# Mutations in a minibinder directed at a bacterial acyl-CoA thioesterase

The site on this bacterial acyl-CoA thioesterase asks a binder to handle several kinds of chemistry at once. An exposed strand edge offers backbone hydrogen bonds, a neighbouring patch presents glycine, methionine and aromatic residues, and a helix mixes nonpolar side chains with charges of both signs.

Target sequence: MPVTDPSATPFTPRASRVEAVHIVLPGQTNALGTIFGGTLMQWIDVAGAIAAARHAQGPVVTASMDRLHFLRPVRLGEVVIVQAQVNYAARTSLEVGVRVLAEDQRTRHQVQATRAYLTFVAIDDHGRPRPVPALLSETPEDERRLAAATRRRASRLAERHEMEVRDADLRGPTVGEGSR

Starting binder, 65 residues: GFEFDFRSFDAISKAMKYKELQRYEIDDNTILKVLRKGNKLLVTLTQNGRDYSFTFTVEDFLAMQ

Predicted structure:
């Protein structure tokens, strides 16, 4: 049995940290030798899911990936370091920040190539949303990430609602003023 | 998980020319919806009965190509 009440000691962002390492291989790039975006997105999703699952203490599913920011191309033969950490915990959902570093194998110089924020939902054995442990902010950086993640969540919900409205309008033939 | 293949990226590239929501049936199990709002691309991928939401900037999306 636990010595302490887990609900009285929430998990920290640092406890959720993940680092995954890849090398860009032939077959993972376009004709210009730049990693295919879908491959990079999959690496980001996997690392994010592991970080989310560590905090949730169980399985999660991806709900969104936003603010995907590509700072520079990632090329054939580079080492790709994917770093993930939980920024925010709601009742059943988590936001994970992901940073991607590209490393030149010859020089060992690293630059940040990509950044993204993902939302995951913790699920039970029936695939339904379930509560997650609270997040304990330890540092001023944790608090800044939490505040920023809270703003991103509000924007994400508003954008999802707009998509739903626009999709409903699309289902009929429309030349309505907003659509025209 | 989800899968973002070349057809999905091609659809987004076409969709970003329009202000209205664009809907693409990529295959029997995959629907992509794209709405461009200024420099943002709001994307919903419905795949195998699950919805995934994505947000890109136009600049970042083009840099992936």
């Amino acid at each position: 049995m636990p010595v302490t009440d887990p609900s009285a000691t929430p998990f920290t962002p640092r406890a959720s940290r993940v680092e995954a390492v890849h090398i860009v291989l032939p077959g993972q790039t376009n004709a210009l030798g730049t990693i295919f975006g879908g491959t990079l997105m999959q690496w980001i999703d996997v690392a994010g899911a592991i970080a989310a699952a560590r905090h949730a203490q169980g399985p999660v599913v991806t709900a969104s990936m936003d603010r995907l920011h590509f700072l520079r191309p990632v090329r054939l033969g580079e080492v790709v370091i994917v770093q993930a950490q939980v920024n925010y915990a709601a009742r059943t959902s988590l936001e994970v920040g992901v940073r991607v570093l590209a490393e030149d194998q010859r020089t060992r110089h690293q630059v940040q190539a990509t950044r993204a924020y993902l939302t995951f939902v913790a699920i039970d054995d029936h695939g339904r949303p379930r509560p997650v442990p609270a997040l304990l902010s330890e540092t001023p950086e944790d608090e800044r990430r939490l505040a920023a993640a809270t703003r991103r969540r509000a924007s994400r919900l508003a954008e999802r609602h707009e998509m739903e409205v626009r999709d409903a309008d699309l289902r009929g033939p429309t030349v309505g003023e907003g659509s025209r | 998980g989800f899968e973002f293949d070349f057809r999905s990226f091609d659809a987004i590239s076409k969709a970003m020319k329009y202000k209205e929501l664009q809907r693409y049936e990529i295959d029997d199990n995959t629907i992509l919806k794209v709405l461009r709002k200024g420099n943002k691309l709001l994307v919903t991928l419905t795949q195998n009965g699950r919805d995934y939401s994505f947000t890109f900037t136009v600049e970042d999306f083009l840099a992936m190509q």

All structures and outcomes described here are computed, and none has been confirmed by experiment. In the starting model, strand 4 of the binder pairs with the target strand around Ala63 and Met65. The binder's N-terminal region lies near target Met41, while its strands 2 and 3 face the target helix spanning Glu159 to Leu170. Each step mutates the working design, meaning the best design so far, and is judged against it.

Step 1. F4Y and L35V are made together. Binder Phe4, in the N-terminal loop, rests on target Met41, and binder Leu35, on strand 2, lies against target Glu162, Met163 and Arg166. With this pair, predicted binding drops sharply. The variant cannot be placed reliably on the target, so contacts offer no explanation, and neither mutation is kept.

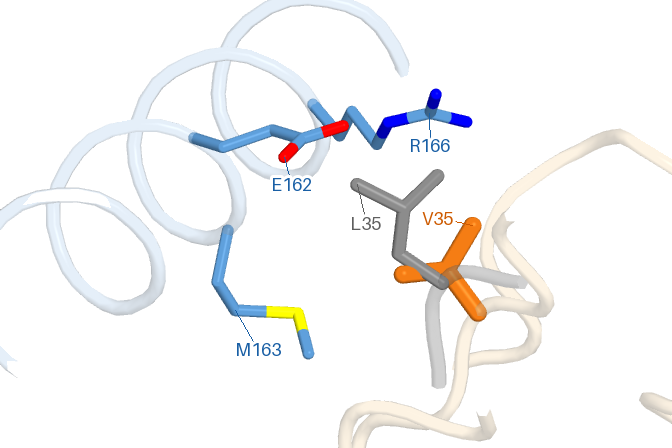
L35V beside target Glu162, Met163 and Arg166, with the old side chain in gray, the new one in orange and target residues in blue. Only one of the repeated predictions is pictured each time, with dashes for its possible hydrogen bonds; only those that persist from model to model count as bonds in the text.

Step 2. F4Y alone adds a hydroxyl to the ring that meets target Met41. The result is a weaker predicted binder, which is set aside. Tyr4 still reaches that methionine, so the cost may lie in bringing a polar group to a nonpolar surface. The loss is smaller than in step 1, suggesting that L35V adds harm of its own there.

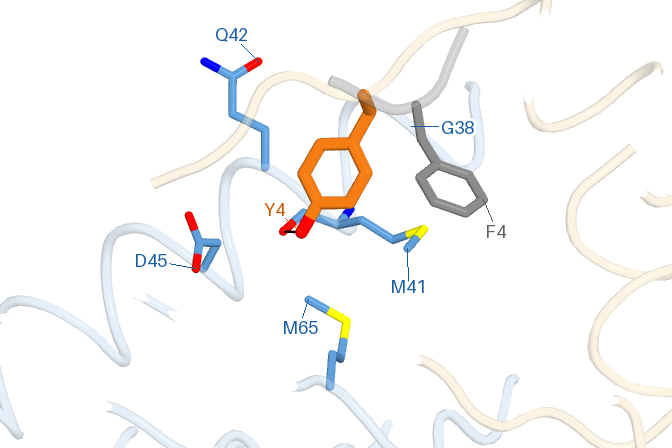
F4Y with target Gly38, Met41, Gln42, Asp45 and Met65.

Step 3. D5G removes the side chain of binder Asp5, a loop residue that only grazes target Phe36. If this mutation is applied, binding is expected to fall steeply, so Asp5 stays. No dependable complex emerges. Such a faint contact hardly explains the loss, but glycine may make the loop too flexible to position its neighbours.

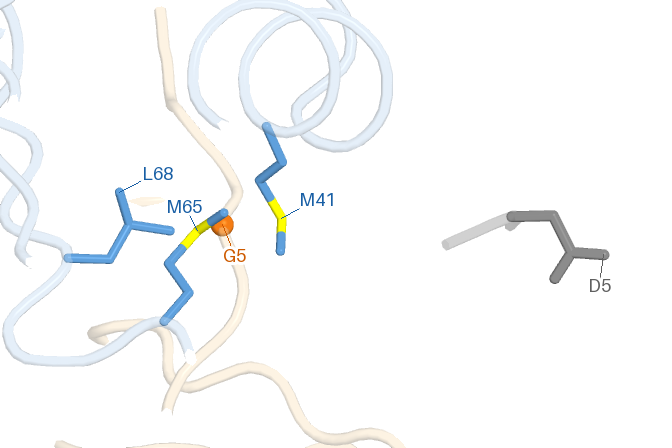
D5G, overlaid on the earlier design's pose, with target Met41, Met65 and Leu68.

Step 4. R50A truncates binder Arg50, which leans on target Val61 from strand 4. Modelled binding holds steady, and the working design is unchanged. Ala50 makes no lasting contact, and the losses elsewhere include the salt bridge from binder Arg23 to target Asp167. Neither that bridge nor the Val61 contact appears essential.

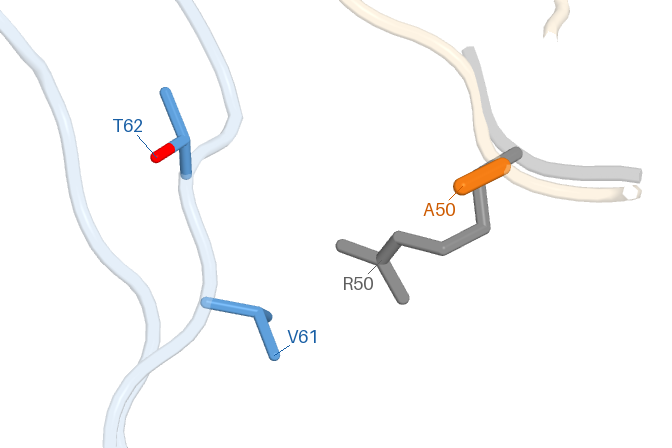
R50A with target Val61 and Thr62.

Step 5. D51R reverses the charge of binder Asp51, a strand 4 residue that brushes target Ala63. The variant is predicted to bind much like the working design and is not adopted. Arg51 forms a salt bridge with target Glu164 but also approaches target Arg160, so attraction and repulsion may cancel. Binder Arg23 again loses its salt bridge.

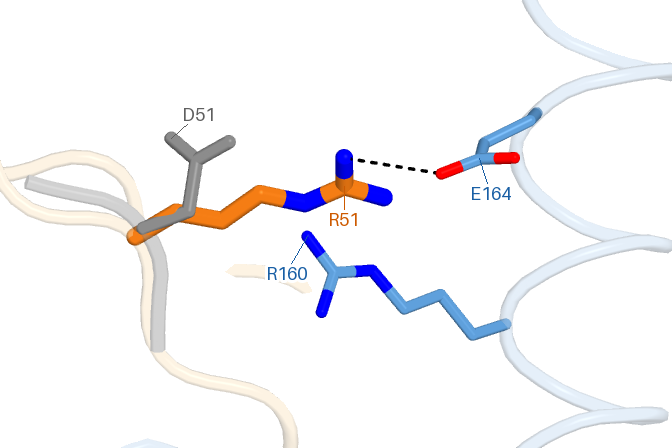
D51R with target Arg160 and Glu164.

Step 6. E20R and V34A alter binder Glu20, a loop residue with no persistent target contact, and binder Val34, which just reaches target Met163 from strand 2. With both applied, computed binding goes down a long way, and the pair is discarded. No binding mode is well defined. The charge reversal or a loss of packing within the binder could be responsible, but the effects cannot be separated.

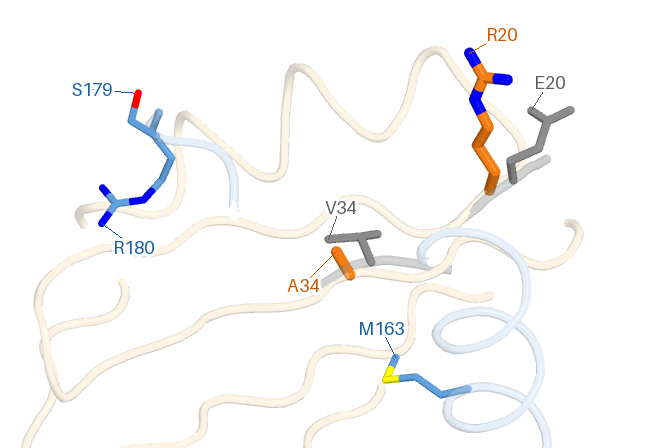
E20R and V34A with target Met163, Ser179 and Arg180.

Step 7. L21F and L35D change two binder leucines facing the target helix. Leu21, in a loop, covers target Met163, Arg166, Asp167 and Leu170, while Leu35 meets target Glu162, Met163 and Arg166. Binding drops in the model, and both leucines are retained. Phe21 keeps the same partners, whereas Asp35 trades its packing for a salt bridge to target Arg166. Binder Phe9 also loses hold of target Gly37 and Met41. The ion pair may not repay the lost nonpolar contact, though either mutation could be at fault.

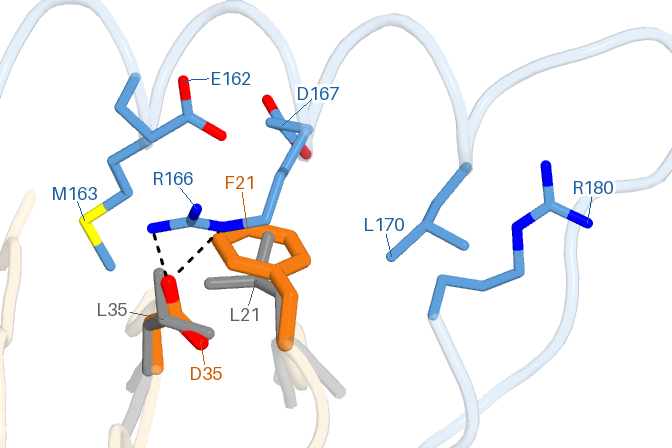
L21F and L35D with target Glu162, Met163, Arg166, Asp167 and Leu170.

Step 8. F4S replaces the binder ring lying on target Met41 with a small polar side chain. The binder ends up weaker by prediction, and the mutation is dropped. Ser4 has no stable contact, and binder Phe9 parts from target Gly37. Together with F4Y, this suggests that a hydroxyl-bearing residue suits the position poorly, whether large or small.

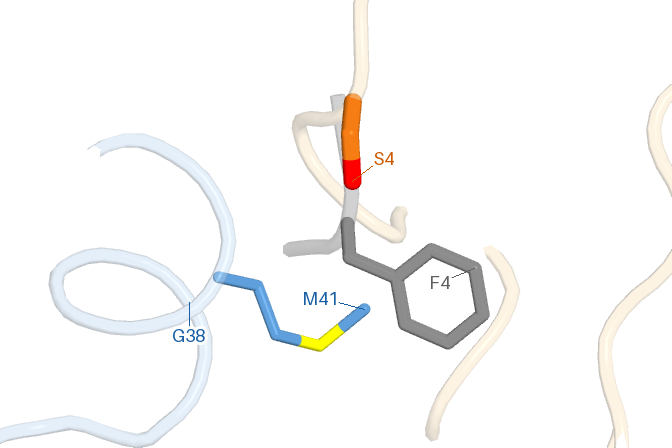
F4S with target Gly38 and Met41.

Step 9. F4M exchanges the same ring on target Met41 for a flexible thioether chain. If it is applied, binding is predicted to go up, and F4M joins the working design. Met4 only skims target Phe36, Gly38 and Met41, and binder Arg23 loses its salt bridge, so added contact does not explain the gain. Methionine may keep the position nonpolar while fitting more easily than a rigid ring.

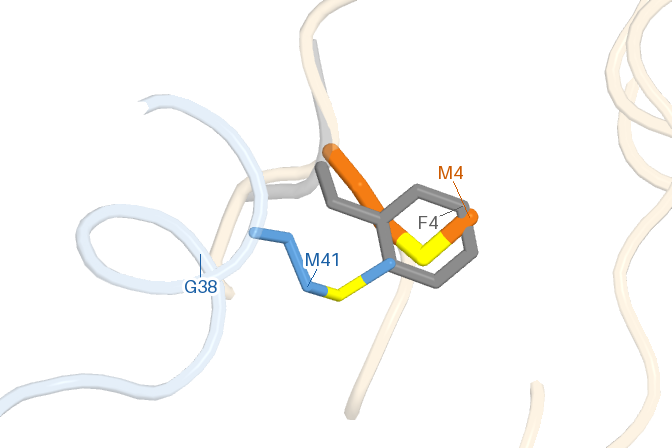
F4M with target Gly38 and Met41.

Step 10. I31T makes binder Ile31 more polar, at a strand 2 position with no sustained target contact. Predicted binding is essentially level, and Ile31 remains. Thr31 also stays clear of the target, and its similar branched shape probably preserves the strand.

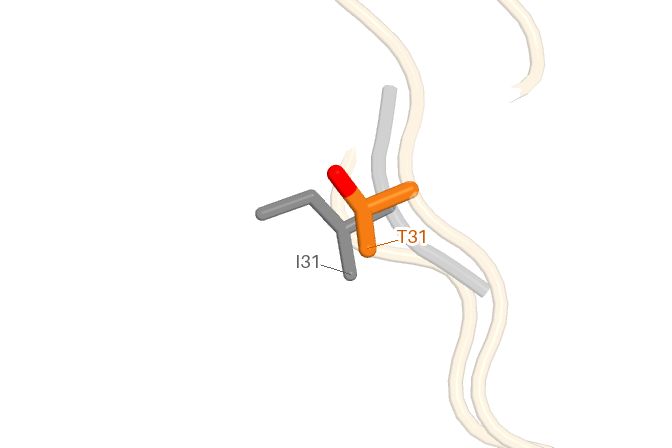
I31T, with no target residue near enough to be drawn.

Step 11. T44V and F54V are introduced together. Binder Thr44, on strand 3, lightly touches target Met163, and binder Phe54, on strand 4, sits against target Met41 and Met65. The pair gives a far weaker predicted binder and is rejected. The complex is too uncertain for contacts to be read. Losing the large ring beside the paired strands is a plausible cause, although neither mutation is tested alone.

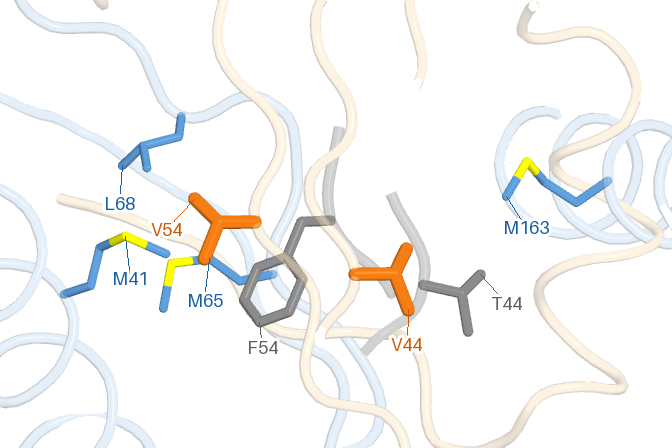
F54V and T44V, overlaid on the earlier design's pose, with target Met41, Met65, Leu68 and Met163.

Step 12. F2H is combined with L35M. Binder Phe2, in the N-terminal loop, nestles among target Met41, Asp45, Thr62 and Met65, and binder Leu35 now lies on target Met163 and Arg166. With both in place, binding is expected to fall greatly, and neither is carried forward. Met35 keeps those helix contacts and adds target Glu162, but His2 makes only glancing contact. This points to the smaller, more polar ring as the likelier cause, without isolating it.

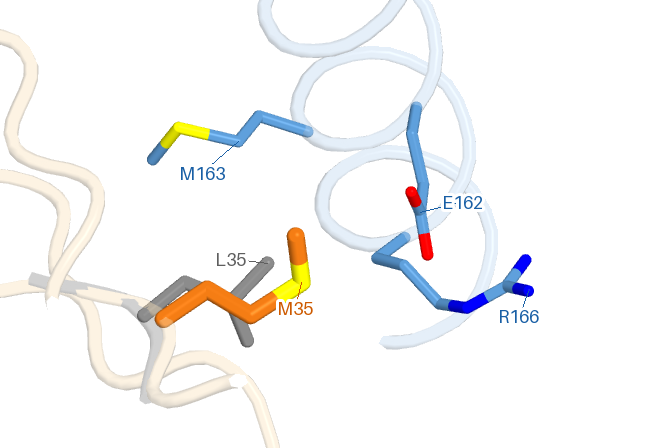
L35M with target Glu162, Met163 and Arg166.

Step 13. L21R puts a charge where binder Leu21 meets target Met163, Arg166 and Asp167. Binding declines according to the model, so leucine stays. Arg21 forms a salt bridge with target Asp167, but the leucine's packing disappears and binder Lys33 loses its own bridge to that aspartate. The mutation seems to exchange one ion pair for another at the expense of nonpolar contact.

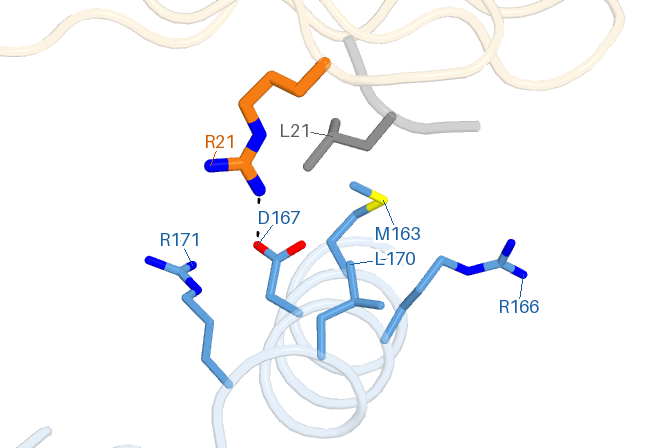
L21R with target Met163, Arg166, Asp167, Leu170 and Arg171.

Step 14. L21I substitutes an isomer for the same leucine over target Met163, Arg166 and Asp167. This variant is predicted to bind about as well as the working design and is not adopted. Ile21 preserves the contacts and extends to target Leu170, suggesting that aliphatic character matters more here than exact branching.

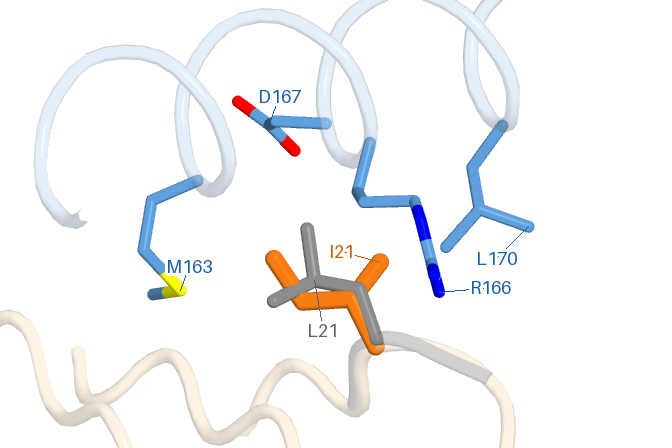
L21I with target Met163, Arg166, Asp167 and Leu170.

Step 15. F6R and S53N change binder Phe6, on helix 1 and in faint contact with target Phe36, and binder Ser53, whose strand 4 backbone hydrogen-bonds to target Ala63 and Met65. When both are applied, computed binding goes up, and both enter the working design. Arg6 settles against target Phe36, and Asn53 keeps the backbone bonds while adding contact with target Ser64. Binder helix 2 also gains contacts with target Gly37, Leu68 and Phe70. Arginine can interact favorably with an aromatic face, but the credit may belong to either mutation or both.

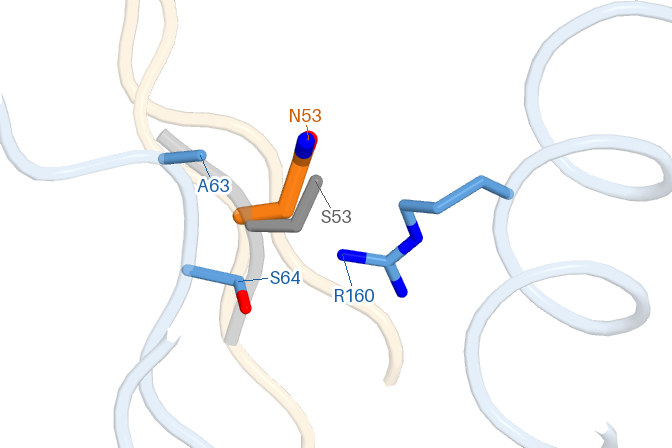
S53N with target Ala63, Ser64 and Arg160.

Step 16. Y52F removes the hydroxyl from binder Tyr52, which rests on target Thr62 from strand 4. Modelled binding hardly moves, and tyrosine is kept. Phe52 makes the same contact, so the hydroxyl probably contributes little.

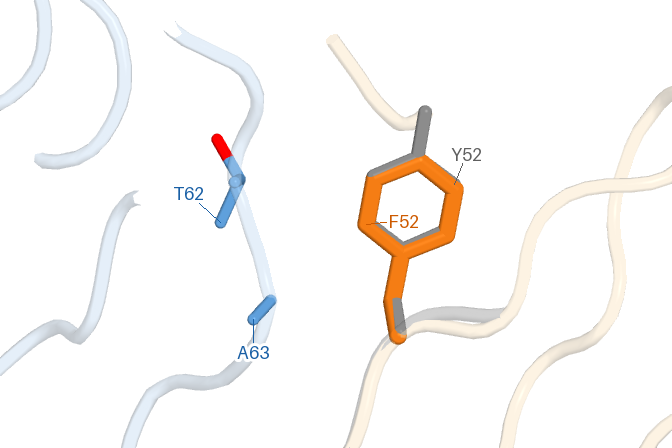
Y52F with target Thr62 and Ala63.

Step 17. T55S removes a methyl group from binder Thr55 on strand 4. This residue pairs with the backbone of target Met65, touches target Asp66 and hydrogen-bonds to target Glu159. The swap yields a stronger predicted binder, which becomes the working design. Ser55 gives up the Glu159 bond but restores a backbone hydrogen bond to target Arg67 seen in the starting model. Meanwhile, binder Phe9 regains contact with target Met41 as binder Phe56 loses it. The smaller side chain may let the strands pair more fully.

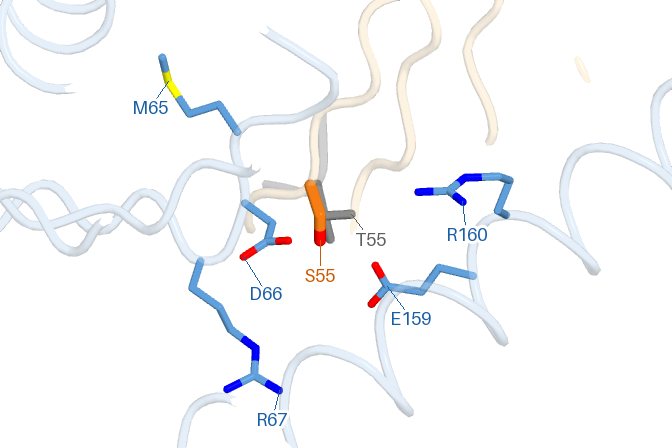
T55S with target Met65, Asp66, Arg67, Glu159 and Arg160.

Step 18. K33E reverses the charge of binder Lys33, which reaches from strand 2 to form a salt bridge with target Asp167. If it is applied, binding is predicted to go down, so Lys33 is retained. Glu33 sits close to the aspartate, probably turning an attraction into a repulsion.

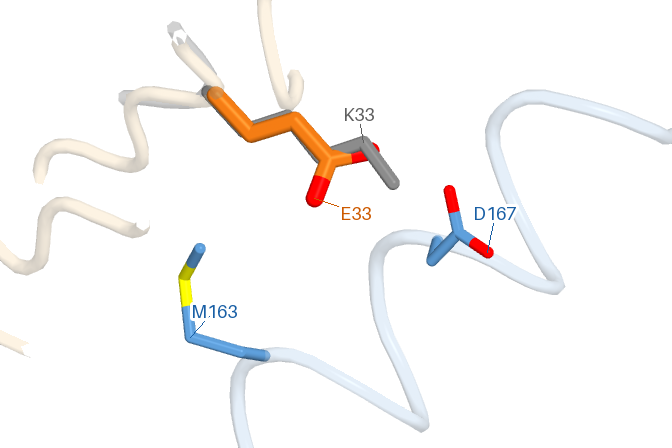
K33E with target Met163 and Asp167.

The best design overall is the one from step 17. It carries F4M, F6R, S53N and T55S, has a confidently modelled interface, and is predicted to bind far better than the starting binder.

Final binder: GFEMDRRSFDAISKAMKYKELQRYEIDDNTILKVLRKGNKLLVTLTQNGRDYNFSFTVEDFLAMQ

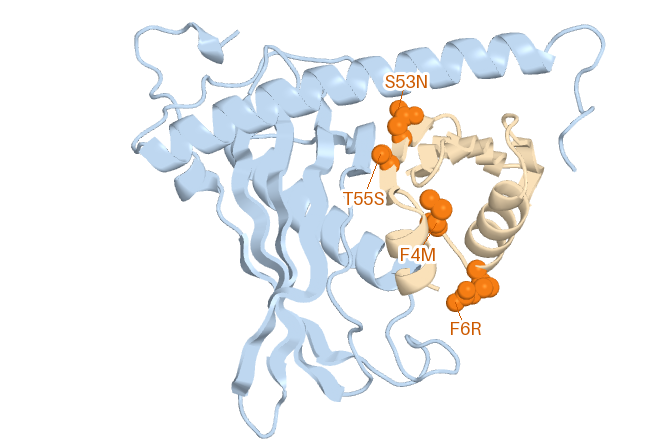
The whole final complex, with the target in pale blue, the binder in pale orange and side chains that differ from the start as orange spheres.

Against this target, the predictions favor a binder strand that pairs with the backbone of target Ala63, Met65 and Arg67. Binder positions 53 and 55 supply these bonds, with serine preferred to threonine at 55. Beside them, binder Phe2, Met4, Phe9 and Phe54 form a nonpolar cluster around target Met41. Position 4 does best with methionine and poorly with tyrosine or serine. The rings at 2 and 54 appear worth keeping, as do Arg6 and Asn53, although the evidence for each comes from paired mutations. Binder Asp60 and Met64 extend the modelled interface to target His69 and Phe70 but are untested.

Along the target helix, the predictions favor leucine or isoleucine at binder position 21 and, less certainly, leucine at 35, both covering target Met163. Positive binder residues complement the surrounding acids: Lys33 pairs with target Asp167, and the untested Lys37 and Lys40 pair with target Glu162 and Glu159. Binder positions 31, 50, 51 and 52 tolerate the substitutions tried. The changes to avoid are an acid facing target Asp167, a salt bridge gained at the cost of nonpolar packing, glycine at binder position 5, and E20R combined with V34A. These last two cases show that residues with little target contact can still matter greatly to predicted binding.